# Mutating an antibody against a Pseudomonadaceae antitoxin

The target is an MbcA/ParS/Xre antitoxin family protein from Pseudomonadaceae.

Target sequence (its residues carry no prefix below): MPESGVAEHLEQVEALAIEVFGSRATALAWLASPNFALDGRTPHSLCTTILGALQVRRLLRSIEYGGVL

Starting antibody Fv (H: for heavy, L: for light, each chain numbered sequentially): VH: QVQLVQSGAEVKKPGASVKVSCKASGYIFTKSSIHWVRQAPGQGLEYMGWIDLNLPLLNYAQKFQGRVTMTRDTSISTVYMEVRRLRSDDTAVYYCATEKYILDVWGQGTLVTVSS VL: DIVMTQSPSSLSASVGDRVTITCRASQNISKYLHWYQHEPGKAPKLLIYAADKLQGGVTSRFSGSGSGTDFTLTISTLQPEDFATYYCLQDYTTSFTFGGGTKVDIK

This is the structural model for those sequences.
Amino acid sequence: MPESGVAEHLEQVEALAIEVFGSRATALAWLASPNFALDGRTPHSLCTTILGALQVRRLLRSIEYGGVL
Amino acid sequence: QVQLVQSGAEVKKPGASVKVSCKASGYIFTKSSIHWVRQAPGQGLEYMGWIDLNLPLLNYAQKFQGRVTMTRDTSISTVYMEVRRLRSDDTAVYYCATEKYILDVWGQGTLVTVSS
Amino acid sequence: DIVMTQSPSSLSASVGDRVTITCRASQNISKYLHWYQHEPGKAPKLLIYAADKLQGGVTSRFSGSGSGTDFTLTISTLQPEDFATYYCLQDYTTSFTFGGGTKVDIK
Repeated sequence: MPESGVAEHLEQVEALAIEVFGSRATALAWLASPNFALDGRTPHSLCTTILGALQVRRLLRSIEYGGVL
Repeated sequence: QVQLVQSGAEVKKPGASVKVSCKASGYIFTKSSIHWVRQAPGQGLEYMGWIDLNLPLLNYAQKFQGRVTMTRDTSISTVYMEVRRLRSDDTAVYYCATEKYILDVWGQGTLVTVSS
Repeated sequence: DIVMTQSPSSLSASVGDRVTITCRASQNISKYLHWYQHEPGKAPKLLIYAADKLQGGVTSRFSGSGSGTDFTLTISTLQPEDFATYYCLQDYTTSFTFGGGTKVDIK
């Protein structure tokens, strides 16, 4: 059962991804793709918990400021 | 001001391939994806797929999977869309469009005519 | 792919008429539905985004409504420049789809 507030955090993750990548299509594809920085997990799979969603937000902010793509 | 400039019209025979280019001129979009849409005579708009300008991410609409290849040259903000094994029903005007949150800036269109 | 069913496929109307065009999605797409105007020989033009938001520079005669699966584009008072084909587009998934289009002709 999803944690309370997970849907709100997922919305925030999606909005941030769209802002970072400038494209909803790219943002959704990135969220669905296995990611090396997440040990091969998809960003979307982490967004089933609030802590995981916050981890994804931190990754997106890192990418925004010159981090790993 | 950004413009999308596409390559010129092409006439092809069935079985051939066509490669259409789409170049962003003016400022270079570093945060965008390029989408391809076509319209055959007497038909509606048909979505073909997209490629990102920076990330190695793309998607082809199911109808075009296996016949369409999209590539990019990141150094000049240009994408290419290739349709292989052309048929007469691939005759259409092909558009590129940039997604900056919404599909908003469109290229001028490229007419591809497939006739024997 | 999400199927977008647009109706009617064509209609005839007079200048001054109120025109309503509908689009139905095969699944819930929230508000990820956009409306375009298209004239042959020109690139499509965005009119309404996110179901009900008017694009800058577009006349307020155009409005949109709906969410989920059922969406409507309305032209309040049809003008001569509005005779065109109208398309809905969903971007809910990474594979966008257009509706079949509605051609608006002069009666």

All structures and effects described here are computed predictions, not experimental measurements.

1. L:Asp91 to Asn, in CDR-L3, gives higher predicted affinity and is carried forward. Both residues hydrogen bond to the target's Arg24 through their backbone, so the contact changes lie elsewhere. H:Lys100 takes over from H:Tyr101 against Gly22, forms a salt bridge with Glu19 and makes a backbone-to-backbone hydrogen bond with Arg24. Removing the negative charge may let CDR-H3 settle into a better position.

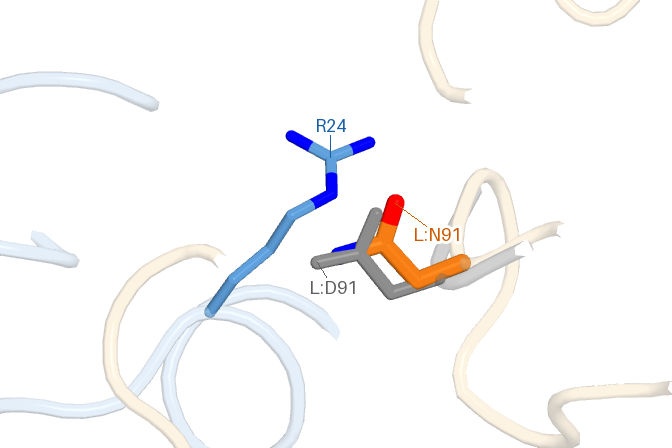
L:Asp91 to Asn beside Arg24, with the old side chain in gray, the new one in orange and target residues in blue. Throughout, dashed lines are the polar contacts of just the one model drawn; the description keeps to bonds found in a majority of the models.

2. L:Thr93 to Gln, also in CDR-L3, leaves predicted affinity about the same and is not kept. The longer amide only grazes Leu28, just as threonine does. Elsewhere, H:Leu57 slips off Ala29 at no evident cost.

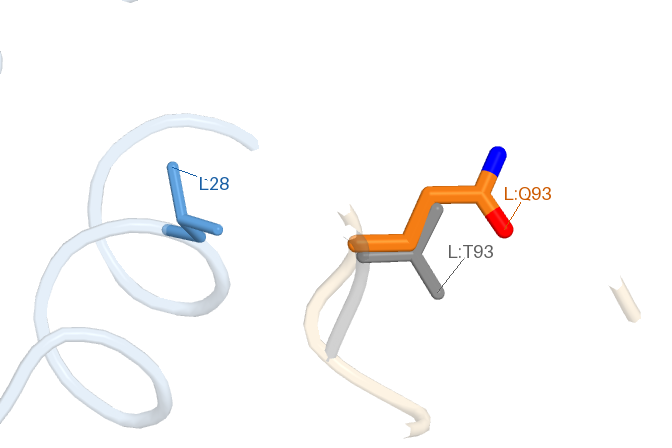
L:Thr93 to Gln, shown with Leu28.

3. With L:Thr94 to Val, next along the loop, predicted affinity hardly moves, so threonine stays. Valine has nearly the same shape and rests on the same Leu28 and Ala29, which suggests the hydroxyl matters little. The salt bridge from H:Lys100 to Glu19 also disappears without a clear penalty.

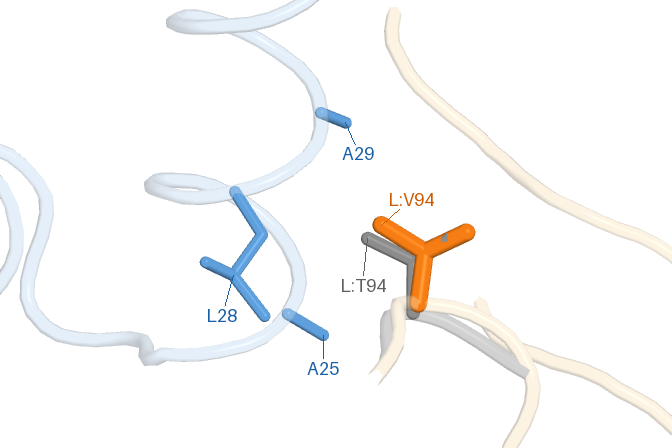
L:Thr94 to Val, shown with Ala25, Leu28 and Ala29.

4. H:Asn54 to Met, in CDR-H2, makes no real difference to predicted affinity and is set aside. Asparagine has no stable contact with the target, and methionine merely brushes Leu69, probably burying too little surface to help.

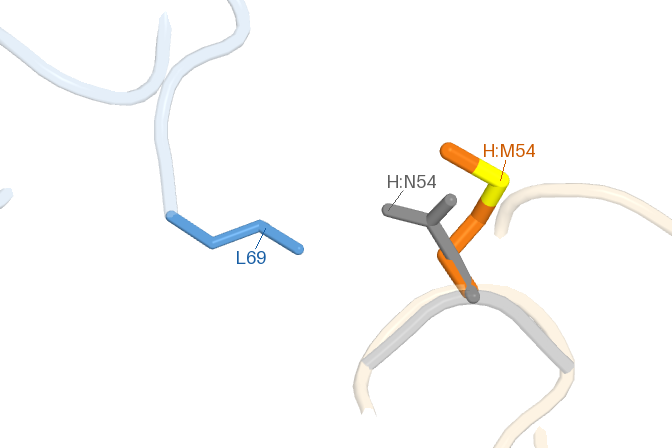
H:Asn54 to Met, shown with Leu69.

5. After L:Tyr92 to Phe, in CDR-L3, predicted affinity is essentially unchanged, and tyrosine remains. This position hydrogen bonds to Arg24 through its backbone, which phenylalanine does equally well without the ring hydroxyl.

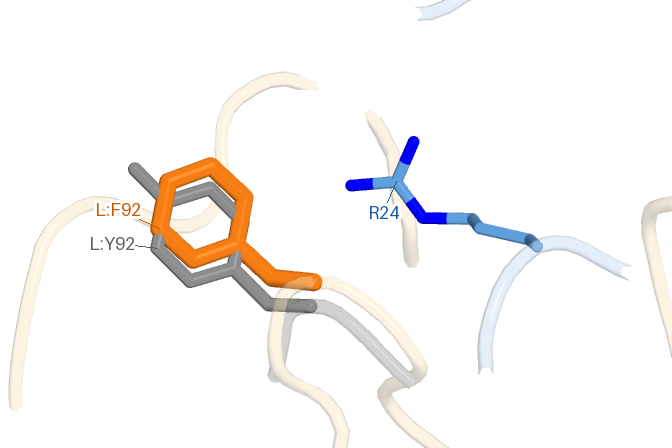
L:Tyr92 to Phe, shown with Arg24.

6. This step combines H:Ser33 to Asp in CDR-H1, H:Glu99 to Asp in CDR-H3 and L:Tyr92 to Asp. Predicted affinity is much lower, and all three are dropped. H:Asp33 keeps the hydrogen bond to Ser23 and adds one to Thr26, while L:Asp92 gains a salt bridge with Arg24. But H:Glu99 had bonded to Ser23 and the backbone of Arg24 and Ala25, and the shorter aspartate scarcely reaches them. H:Lys100 also loses its hold on Glu19, Gly22 and Arg24. The shortened acid is a plausible culprit, though this step cannot separate the mutations.

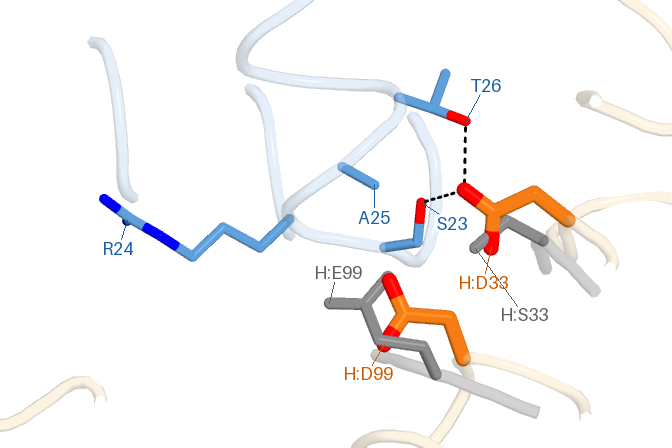
H:Glu99 to Asp and H:Ser33 to Asp, shown with Ser23, Arg24, Ala25 and Thr26.

7. H:Ser32 to Asp, in CDR-H1, sends predicted affinity sharply lower and is rejected. Serine lightly touches Phe21, Gly22 and Ser23, whereas aspartate no longer meets Ser23. Although L:Thr94 gains contact with Ala25, H:Glu99 stops packing against Arg24, and H:Lys100 lets go of Glu19 and Gly22. A negative charge here seems to unsettle the neighboring CDR-H3.

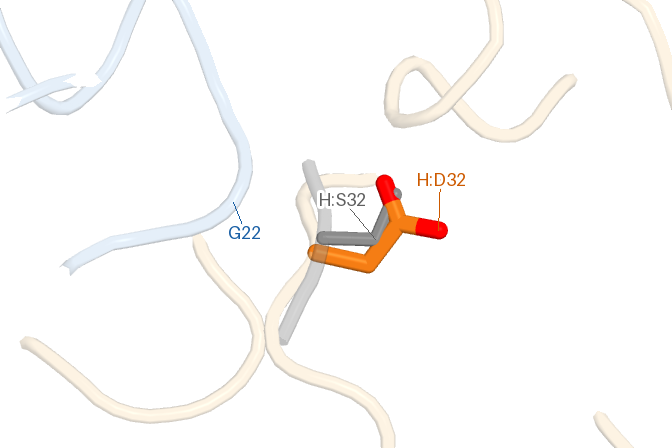
H:Ser32 to Asp, shown with Gly22.

8. Predicted affinity is lower with H:Asn54 to Trp, so asparagine stays. Tryptophan lies against Phe21, where asparagine made no lasting contact. That looks like a good aromatic pairing, and the contacts do not explain the decline.

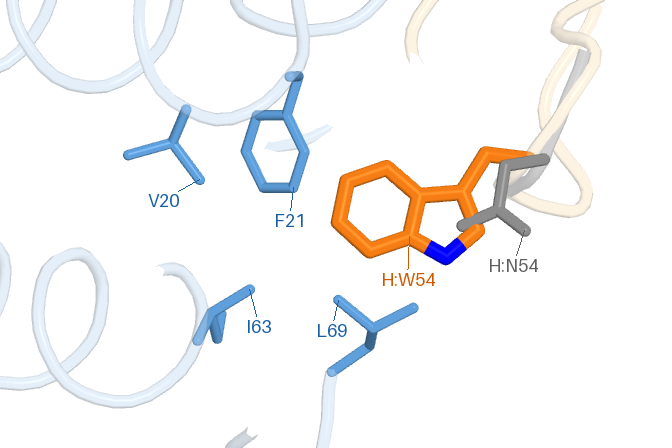
H:Asn54 to Trp, shown with Val20, Phe21, Ile63 and Leu69.

9. H:Ser32 to Thr yields higher predicted affinity and joins L:Asn91 in the best design so far. Threonine skims Phe21, Gly22 and Ser23 just as serine does, and H:Leu57 loses contact with Ala29, so the contacts offer no clear reason. Perhaps the added methyl steadies the loop while keeping the residue small, polar and neutral.

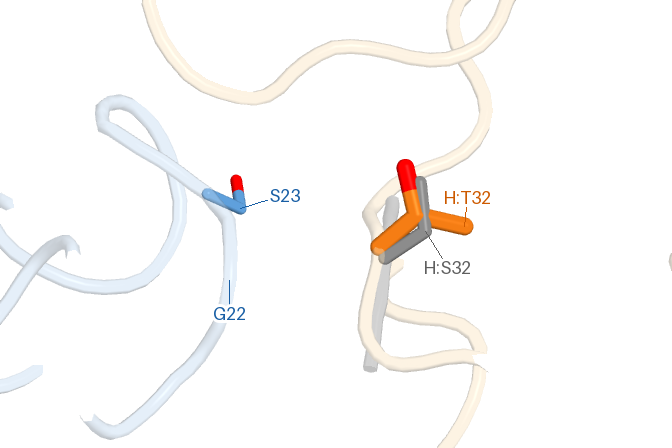
H:Ser32 to Thr, shown with Gly22 and Ser23.

10. Changing H:Thr32 to Pro results in lower predicted affinity, and threonine is retained. Proline loses the light contacts with Phe21, Gly22 and Ser23, and H:Lys100 comes away from Ile18. New packing of H:Leu55 on Leu69 and H:Leu57 on Ala29 does not compensate. Proline lacks a hydroxyl and constrains the backbone, either of which could disturb this loop.

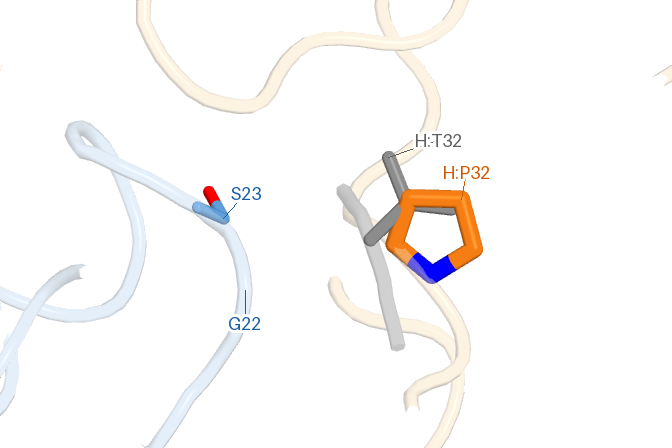
H:Thr32 to Pro, shown with Gly22 and Ser23.

11. H:Ser33 to Gly is discarded, with far lower predicted affinity. The hydrogen bond to Ser23 vanishes, leaving only faint contact with Ser23 and Thr26, although H:Leu57 returns to Ala29. The missing bond is the likely cause, and glycine's flexibility may add to the cost.

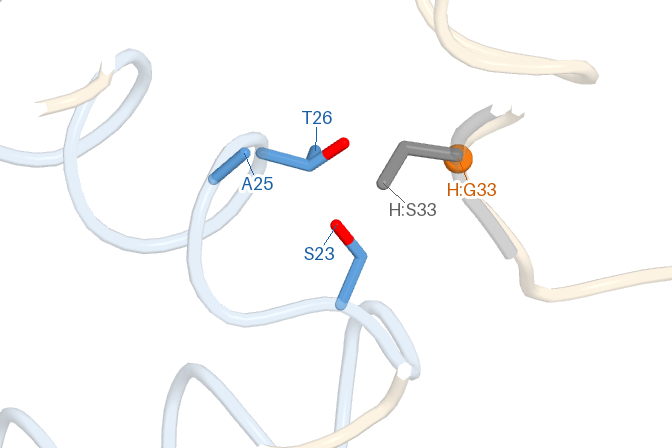
H:Ser33 to Gly, shown with Ser23, Ala25 and Thr26.

12. Next come H:Leu57 to Phe in CDR-H2, H:Ile102 to Ala in CDR-H3 and L:Thr94 to Val. Predicted affinity is higher, and all three enter the best design so far. Where leucine packs only against Trp30, the broader phenylalanine ring covers Thr26, Ala29 and Trp30 on the target's helix. Neither residue at H:102 holds a contact with the target, and L:Val94 stays on Leu28 and Ala29, as in step 3. The ring is the most visible explanation, but it is not tested alone.

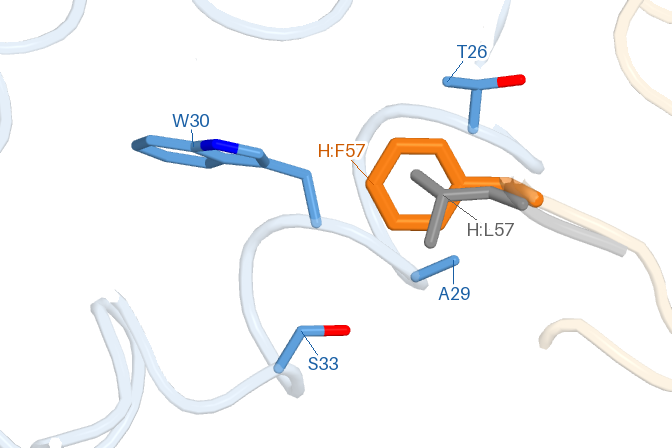
H:Leu57 to Phe, shown with the target's Thr26, Ala29, Trp30 and Ser33.

13. L:Tyr92 to Asp, now by itself, leaves predicted affinity about level and is not adopted. The backbone hydrogen bond to Arg24 persists, and the salt bridge of step 6 does not form. This tolerance suggests that the heavy-chain mutations caused the earlier drop.

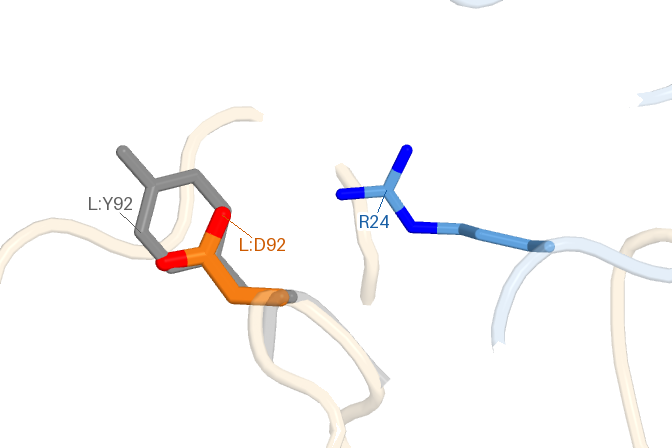
L:Tyr92 to Asp, shown with Arg24.

14. Together, H:Lys31 to Phe in CDR-H1, and H:Leu55 to Met and H:Phe57 to Ser in CDR-H2, give much lower predicted affinity. None is kept. H:Lys31 had hydrogen bonded to the backbone of Glu19 and Val20, near the end of a helix, and phenylalanine trades this for packing on Phe21 and Leu69. H:Met55 stays against Phe21 and adds Thr26. H:Ser57 gives up the ring's coverage and only grazes Ala29. The losses at H:31 and H:57 could both contribute.

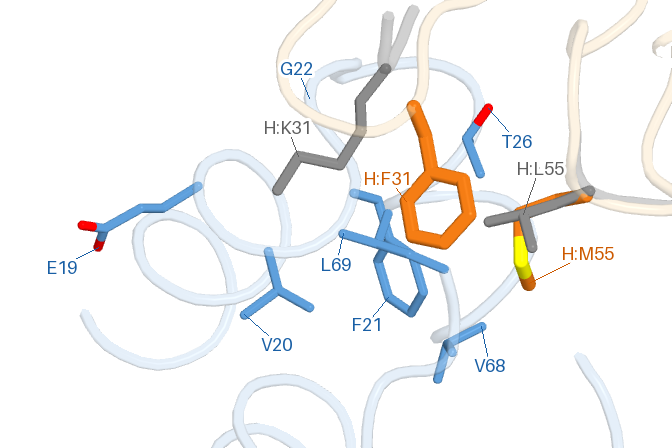
H:Lys31 to Phe and H:Leu55 to Met, shown with Glu19, Val20, Phe21, Gly22, Thr26, Val68 and Leu69.

15. H:Lys31 to Phe returns, this time with H:Thr32 to Ala and H:Phe57 to Leu. Predicted affinity is lower, and the set is dropped. H:Phe31 again swaps hydrogen bonds for contact with Phe21 and Leu69, and H:Ala32 brushes only Phe21. H:Leu57 holds Ala29 and Trp30 but misses Thr26. The milder decline than in step 14 fits a preference for hydrophobic bulk at H:57, though the other mutations blur the comparison.

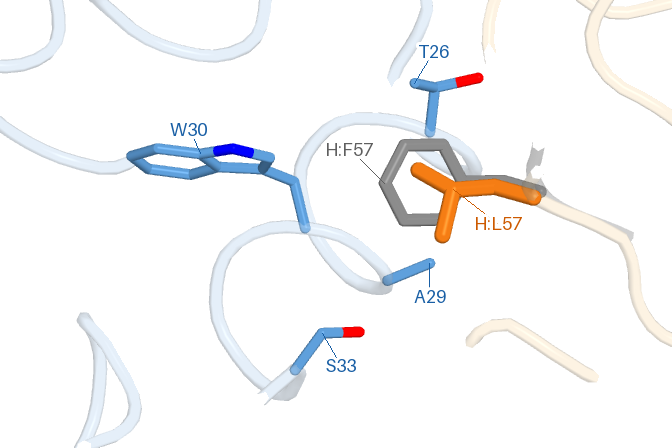
H:Phe57 to Leu, shown with the target's Thr26, Ala29, Trp30 and Ser33.

16. With H:Glu99 to Ile, predicted affinity is far lower, so glutamate stays. Isoleucine still packs against Ser23 but cannot hydrogen bond to it or to the backbone of Arg24 and Ala25. H:Lys100 also leaves Gly22. Backbone NH groups at the start of a helix make good partners for a carboxylate, which probably explains why a hydrocarbon substitutes so poorly.

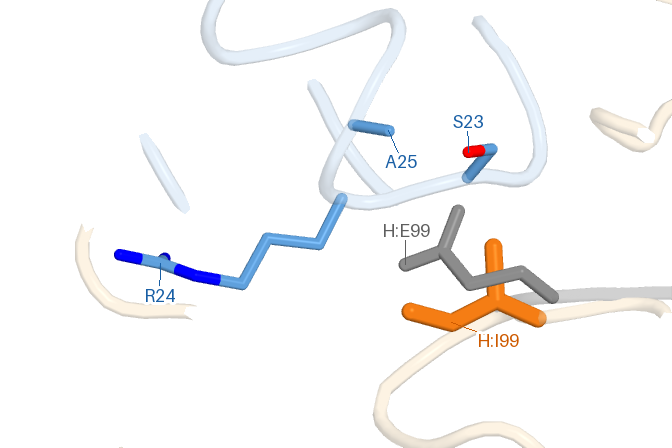
H:Glu99 to Ile, shown with Ser23, Arg24 and Ala25.

17. H:Glu99 to His is combined with L:Tyr92 to Met and L:Phe96 to Val, both in CDR-L3. Predicted affinity comes out lower, and none is carried forward. Histidine packs against Arg24 and Ala25 and bonds to Ser23 through its own backbone, but glutamate's side-chain bonds are gone, as is the contact of H:Lys100 with Gly22. L:Met92 keeps the backbone bond to Arg24, while the smaller L:Val96 no longer reaches Ala25. Either H:99 or L:96 could account for the decline.

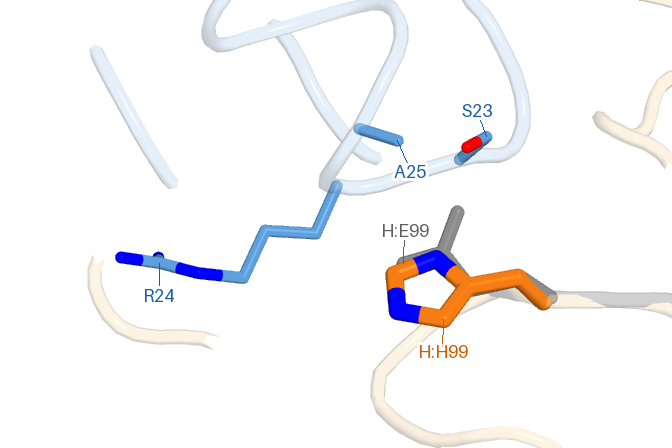
H:Glu99 to His, shown with Ser23, Arg24 and Ala25.

18. H:Leu55 to Arg has little effect on predicted affinity, and leucine remains. Arginine preserves the packing on Phe21, hydrogen bonds to that residue's backbone and reaches Leu69. Meanwhile, H:Lys31 loses its bond to the backbone of Glu19, so gains and losses may cancel.

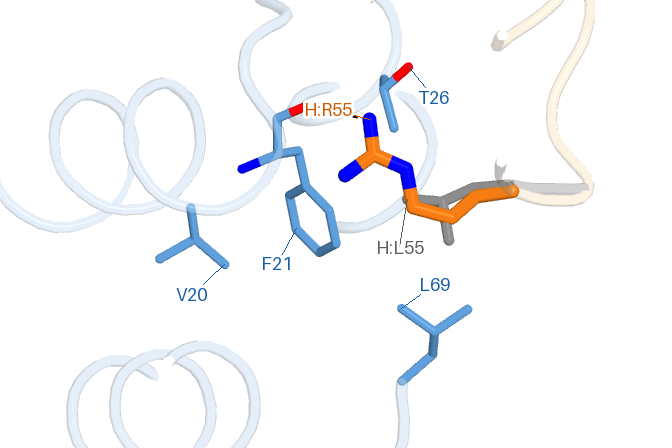
H:Leu55 to Arg, shown with Val20, Phe21, Thr26 and Leu69.

The best design overall comes from step 12. It carries H:Thr32, H:Phe57, H:Ala102, L:Asn91 and L:Val94, with a confidently modelled interface and much higher predicted affinity than the start.

Final sequence: VH: QVQLVQSGAEVKKPGASVKVSCKASGYIFTKTSIHWVRQAPGQGLEYMGWIDLNLPFLNYAQKFQGRVTMTRDTSISTVYMEVRRLRSDDTAVYYCATEKYALDVWGQGTLVTVSS VL: DIVMTQSPSSLSASVGDRVTITCRASQNISKYLHWYQHEPGKAPKLLIYAADKLQGGVTSRFSGSGSGTDFTLTISTLQPEDFATYYCLQNYTVSFTFGGGTKVDIK

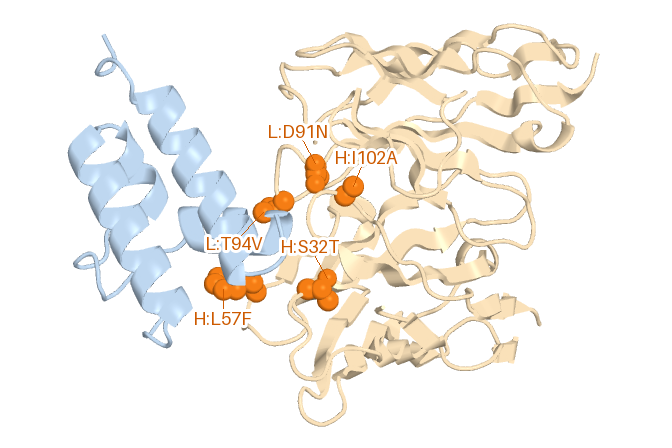
The final complex, with the target in pale blue, the antibody in pale orange and side chains that differ from the start as orange spheres.

For this target, the predictions favor a polar grip around Ser23 and the start of the following helix. That means a full-length glutamate at H:99, serine's hydroxyl at H:33, small neutral threonine at H:32 and asparagine rather than aspartate at L:91. H:Lys31 and H:Lys100 add polar contacts around Glu19, and H:Asp52 bonds to Thr26, though none of these is mutated alone.

Along the helix from Ala25 to Trp30, the favored design places hydrophobic side chains: H:Phe57, the untested H:Trp50, L:Phe96 and L:Val94, where threonine serves about as well. L:92 works through its backbone and tolerates varied side chains, while L:93 and H:55 also show some latitude.

The predictions argue against shortening H:Glu99 or removing its charge, and against glycine at H:33, aspartate or proline at H:32 and tryptophan at H:54. Extra contacts toward Phe21 and Leu69 bring no predicted gain in these steps, so preserving the hydrogen bonds around Ser23 comes first.